# Side-chain replacements in a minibinder against a Bacillus group-specific protein

The surface this binder covers is a patch of helices and connecting loops that mixes nonpolar, polar and charged side chains. It belongs to a group-specific protein from Bacillus, and the sequence used here may be only one domain of it.

Target sequence: MYPTFQYFLKSYCTLSIQEEEITDVMTEFAEQEDQETIANLQHELVHMQKENSWEDGCLLAAKQGNRIWSLEETREHIETFLHVLQNKKA

Starting minibinder, 94 residues: SQPPKKYARFQIRMGRKAIRRIEEAYGRLSEEGQALVADAYYRVVERMKEGVRELEESGLKEELFEPMLERLLELRKVIQVISRLVKEEERARA

Every structure here is predicted and every outcome is inferred from those structures, with nothing measured. Each mutant is compared with the baseline, the best design up to that point. The first baseline is the starting design, which the prediction cannot place reliably on the target. Residues belong to the binder unless marked as the target's.

1. What happens on changing Gln11 to Leu in helix 1? The mutant scores below the baseline. A polar amide gives way to a nonpolar side chain, but neither design has a dependable pose, so contacts cannot explain the drop.

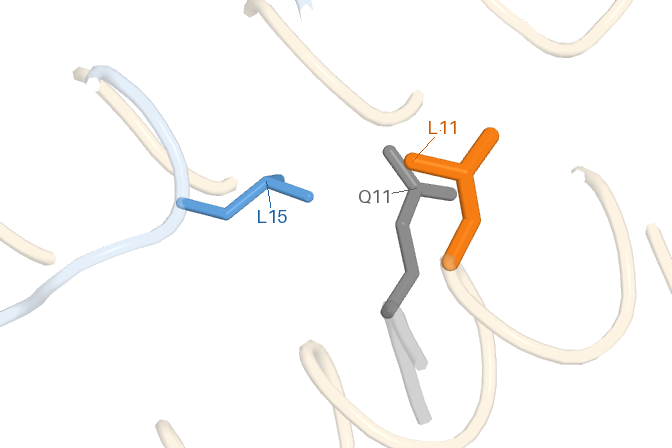
Gln11 to Leu beside target Leu15, with the old side chain in gray, the new one in orange and the target residue in blue. Dashes in these pictures mark polar contacts in a single prediction; some don't hold up in repeat predictions, and the text doesn't count them.

2. How does an aromatic ring fare at the same position, with Gln11 to Tyr? It comes out behind in the prediction. Tyrosine keeps a hydrogen-bonding group and adds bulk, but the binder's placement remains uncertain, and so does the cause.

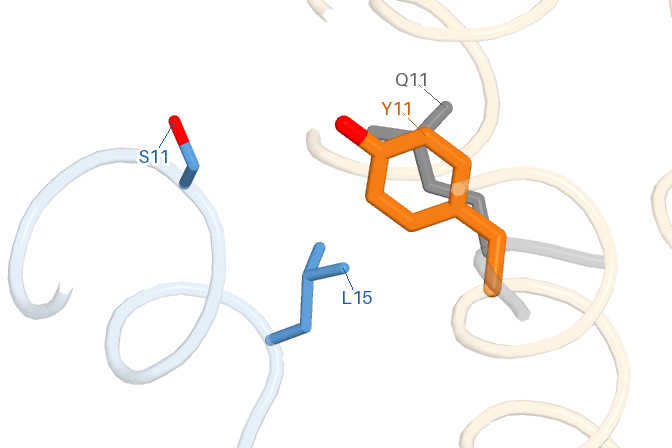
Gln11 to Tyr, with target Ser11 and Leu15.

3. What follows from Gln2 to Ala, in the loop at the binder's N terminus? Predicted affinity rises sharply, and this mutant becomes the baseline. The binder now takes a well-defined pose, in which Ala2 rests against target Gln32 and its backbone hydrogen-bonds to target Glu33. A shorter side chain may let the loop approach closely enough to form that bond, though there is no reliable earlier pose for comparison.

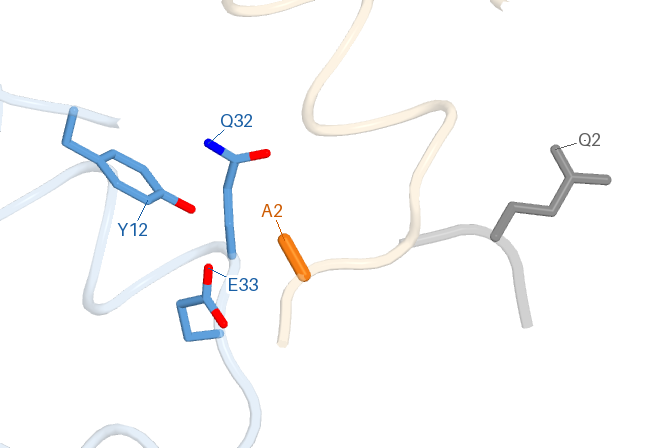
Gln2 to Ala, with target Tyr12, Gln32 and Glu33 and the old binder laid onto the new pose.

4. What does Tyr7 to Leu do in helix 1? It is predicted to be very harmful. Tyr7 hydrogen-bonds to the backbone of target Ser11 and lies against target Ser11, Tyr12 and Leu15, while its own backbone bonds to target Gln32. With leucine, the binder no longer has a settled position. Leucine lacks both the broad ring and the hydroxyl, and either loss could matter.

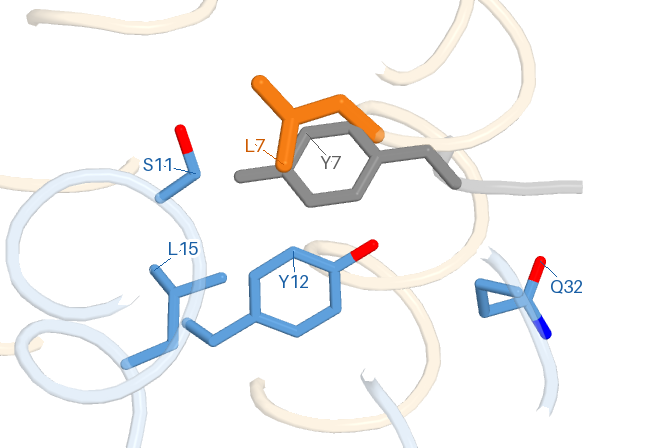
Tyr7 to Leu, with target Ser11, Tyr12, Leu15 and Gln32.

5. In helix 3, how does Leu69 to Phe compare? The mutant scores far below the baseline. Leu69 fits against target Lys10, Thr14 and Leu15, whereas the phenylalanine version cannot be placed with confidence. Both side chains are nonpolar, which suggests that the larger, rigid ring has an unsuitable shape for this spot.

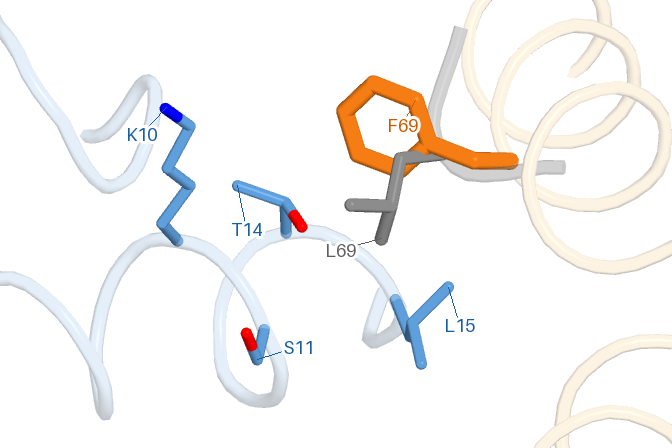
Leu69 to Phe, with target Lys10, Ser11, Thr14 and Leu15.

6. What is the effect of Glu66 to Pro, also in helix 3? Predicted affinity falls. Glu66 forms a salt bridge with target Lys10, while proline makes no lasting contact. Leu69 also loses touch with target Lys10 and Thr14, and the backbone of Ser1 loses its hydrogen bond to target Thr37. Besides removing the charge, proline may distort the helix, since it has no backbone amide hydrogen to donate.

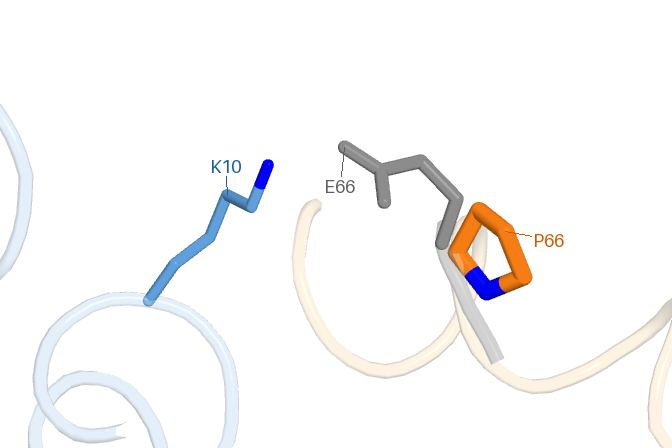
Glu66 to Pro, with target Lys10.

7. Where does Tyr7 to Gln leave the design? It comes out far behind in the prediction. The ring's packing against target Ser11, Tyr12 and Leu15 is gone, and no trustworthy pose remains. Glutamine can form hydrogen bonds and leucine can pack, yet neither stands in for tyrosine, so this site probably needs the ring's size and reach, perhaps with its hydroxyl.

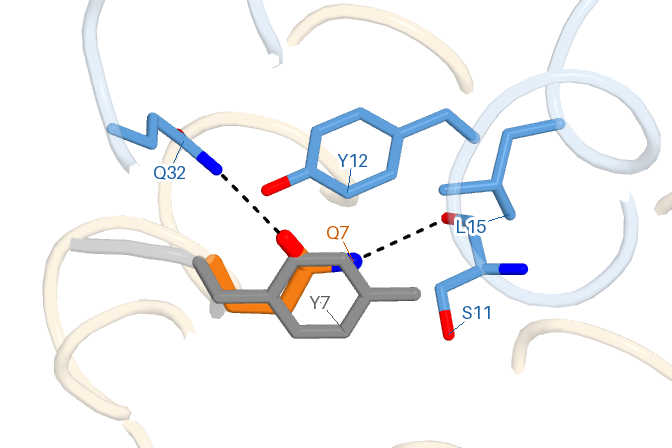
Tyr7 to Gln, with target Ser11, Tyr12, Leu15 and Gln32.

8. How does the design respond to Arg13 to Asn in helix 1? The replacement is predicted to be harmful. Arg13 makes a salt bridge with target Glu28, but asparagine finds no consistent partner, and Leu69 loses its contact with target Lys10. A short, neutral amide presumably offers neither the reach nor the charge to pair with that carboxylate.

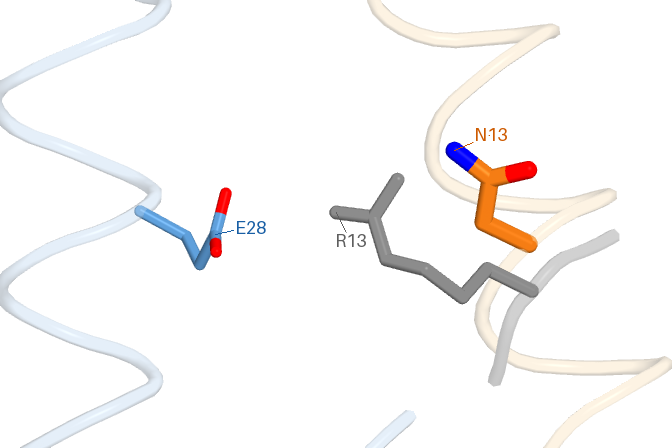
Arg13 to Asn, with target Glu28.

9. What comes of Leu72 to Phe in helix 3? The mutant scores above the baseline, and Phe72 is carried forward with Ala2. Leucine touches only target Leu15, while the ring covers target Thr14 as well. Elsewhere, Lys6 gains a hydrogen bond to the backbone of target Glu31, and Leu69 gives up its contact with target Leu15. The broader ring likely buries more of this partly nonpolar surface.

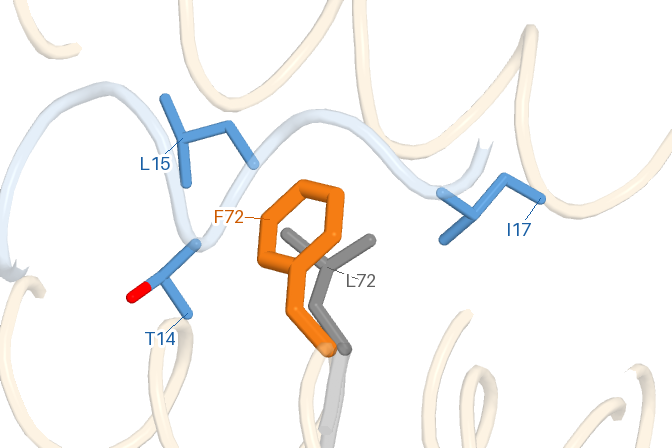
Leu72 to Phe, with target Thr14, Leu15 and Ile17.

10. What happens with Ala18 to Leu in helix 1? Predicted affinity falls. Alanine's methyl group sits against target Ile17, whereas leucine only grazes target Leu15. Other packing disappears too: Tyr7 with target Leu15, Phe72 with target Thr14, and Leu75 with target Ile17. The extra bulk seems to push apart surfaces that already fit closely.

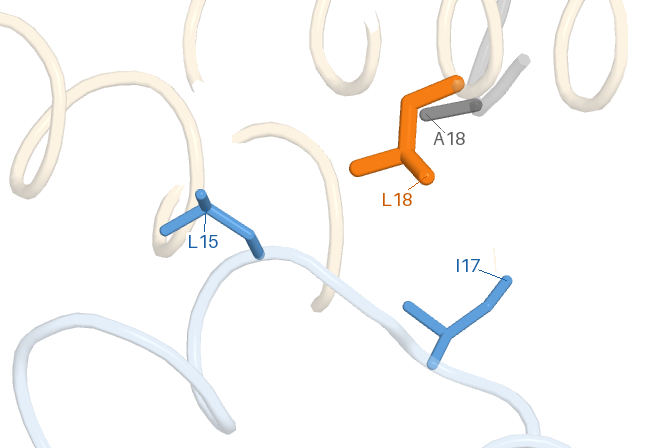
Ala18 to Leu, with target Leu15 and Ile17.

11. How does Ile79 to Tyr, farther along helix 3, turn out? It is predicted to be helpful and joins Ala2 and Phe72 in the baseline. Isoleucine contacts target Ile17. Tyrosine keeps that contact, extends over target Gln18 and hydrogen-bonds to it. A ring with a polar tip plausibly suits a place where nonpolar and amide side chains are neighbors.

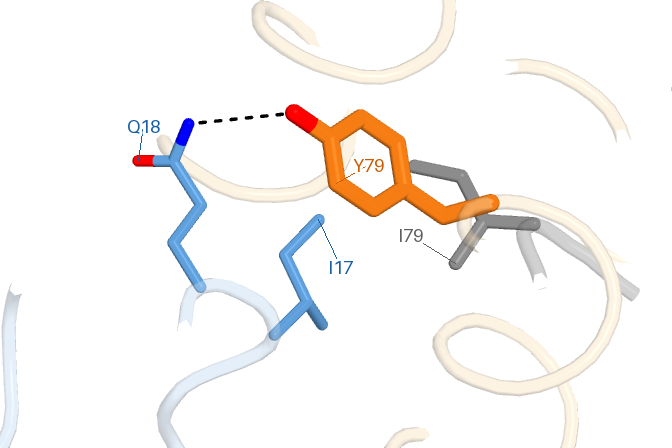
Ile79 to Tyr, with target Ile17 and Gln18.

12. What does Gln11 to Arg do to this baseline? Predicted affinity falls steeply. Gln11 leans on target Leu15, and with arginine the prediction no longer settles on a pose. A charge beside that leucine may be costly, but uncharged Leu and Tyr also score below glutamine in the starting design. The contacts do not fully explain the preference.

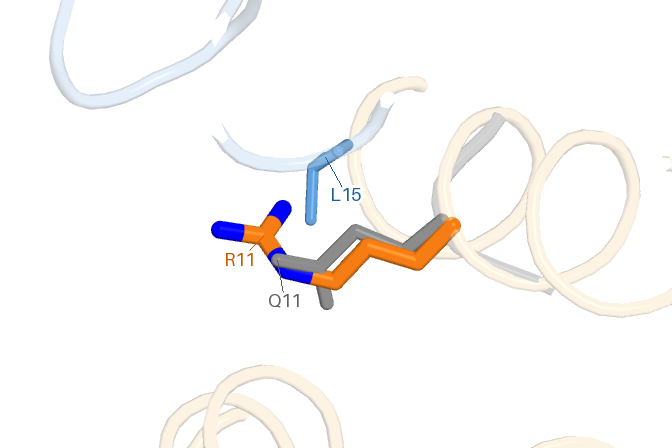
Gln11 to Arg, with target Leu15.

13. Which way does Tyr79 to Arg move the design? The mutant comes out behind in the prediction. Arginine still lies against target Ile17, and Arg21 gains a contact there, but position 79 loses both its packing and its hydrogen bond with target Gln18. Since isoleucine also lacks these, engaging target Gln18 is the likely source of tyrosine's advantage.

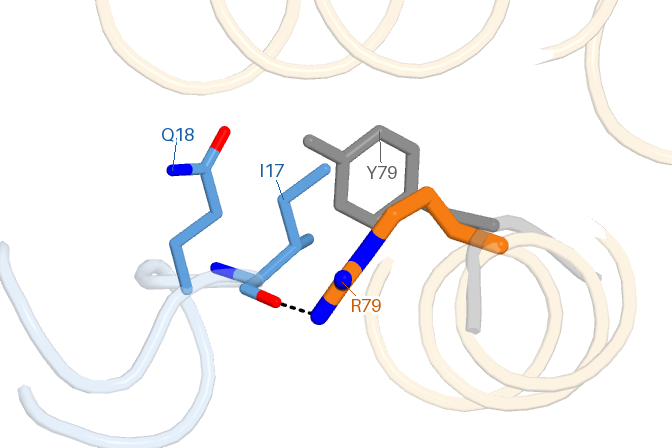
Tyr79 to Arg, with target Ile17 and Gln18.

14. What is the result of Leu69 to His? It scores below the baseline. Leucine nestles against target Lys10 and Thr14, while histidine merely brushes target Lys10, Ser11, Thr14 and Leu15. Phe72 also loses its contact with target Thr14. Together with the phenylalanine mutant at position 69, this suggests that a flat ring fits here less well than a branched aliphatic chain.

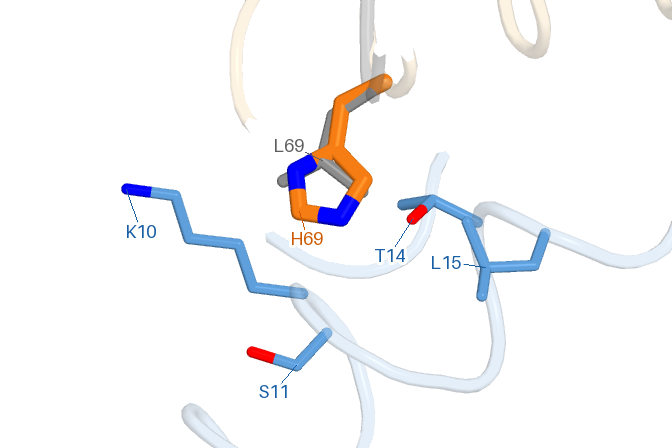
Leu69 to His, with target Lys10, Ser11, Thr14 and Leu15.

15. How does Phe72 to Asp fare? The replacement is predicted to be very harmful. In place of a ring over target Thr14 and Leu15, aspartate touches target Leu15 and Ser16 and hydrogen-bonds to the serine. Met14 shifts from target Ser16 to target Ile17, Arg76 meets target Ser16, and Arg21 gains a salt bridge with target Glu21. However, Tyr7 and Gln11 both lose their packing against target Leu15. The new polar contacts apparently cannot repay the lost nonpolar packing and the cost of drawing a carboxylate out of water.

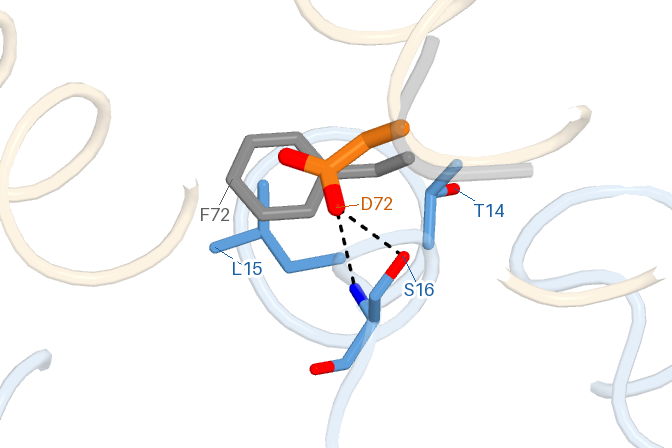
Phe72 to Asp, with target Thr14, Leu15 and Ser16.

16. What about Ala18 to Ile? It comes out behind in the prediction. Isoleucine keeps alanine's contact with target Ile17, and Arg21 gains both packing there and a salt bridge with target Glu21. On helix 3, though, Phe72 parts from target Thr14, Leu75 from target Ile17, and Arg76 from its salt bridge with target Glu19. As with leucine, a larger residue at position 18 appears to unseat its neighbors.

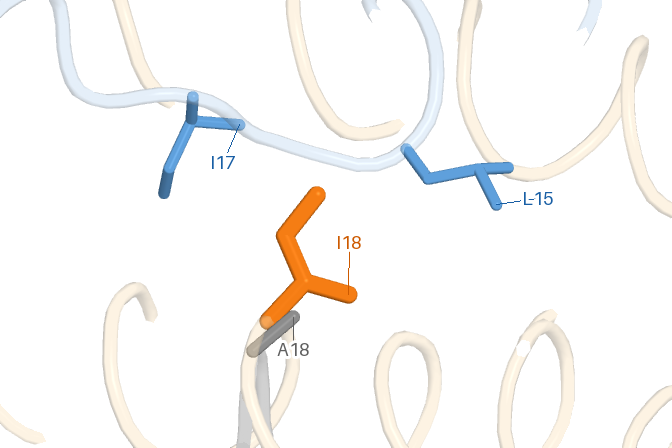
Ala18 to Ile, with target Leu15 and Ile17.

17. Back in the N-terminal loop, what does Ala2 to Asn do? It is predicted to be harmless, scoring about level with the baseline, which keeps Ala2. Asparagine preserves the packing against target Gln32 and the backbone hydrogen bond to target Glu33. It adds packing against target Glu33 and hydrogen bonds to target Tyr12 and Gln32, though such bonds may simply replace ones made with water. Alanine and asparagine are both shorter than glutamine, so length may matter more here than polarity.

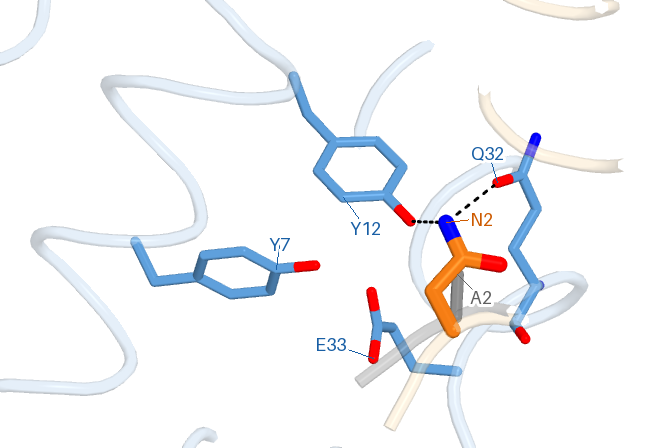
Ala2 to Asn, with the target's Tyr7, Tyr12, Gln32 and Glu33.

The best design of the series combines Gln2 to Ala, Leu72 to Phe and Ile79 to Tyr. It scores far above the starting design, and its interface is predicted with confidence.

Final sequence: SAPPKKYARFQIRMGRKAIRRIEEAYGRLSEEGQALVADAYYRVVERMKEGVRELEESGLKEELFEPMLERFLELRKVYQVISRLVKEEERARA

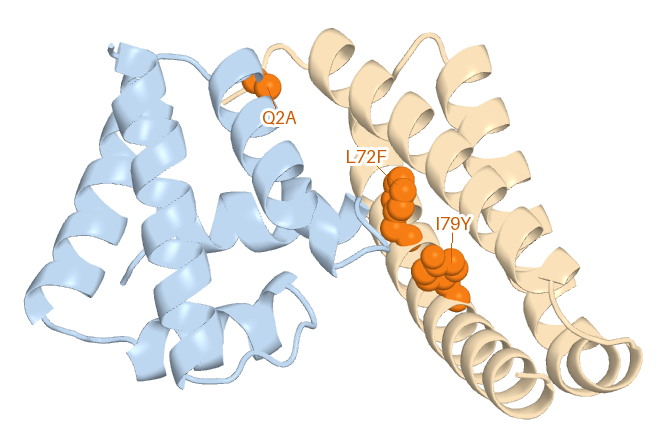
The whole final complex, with the target in pale blue, the binder in pale orange and the side chains that differ from the start as orange spheres.

The predictions favor a binder whose helices 1 and 3 close around target Leu15 and Ile17. Tyr7, Phe10, Gln11, Met14 and Phe72 meet the leucine, while Ala18, Leu75, Arg76 and Tyr79 meet the isoleucine. Among the residues tried, the preferred ones are tyrosine at positions 7 and 79, where it both packs and hydrogen-bonds, phenylalanine at 72, leucine at 69, glutamine at 11 and a small alanine at 18.

Around that center, the predictions favor complementary charges, with Arg13 facing target Glu28 and Glu66 facing target Lys10. Lys17 and Arg76 also pair with target Glu21 and Glu19, respectively, although no mutant tests them directly. Position 2 does best with a short side chain, alanine or asparagine, beside target Gln32 and Glu33.

The predictions disfavor added bulk at 18, rings at 69, proline at 66, arginine at 11, a short neutral residue at 13, and loss of the aromatic ring at 7, 72 or 79. Extra hydrogen bonds and salt bridges are not expected to help when they come at the expense of close packing around target Leu15 and Ile17.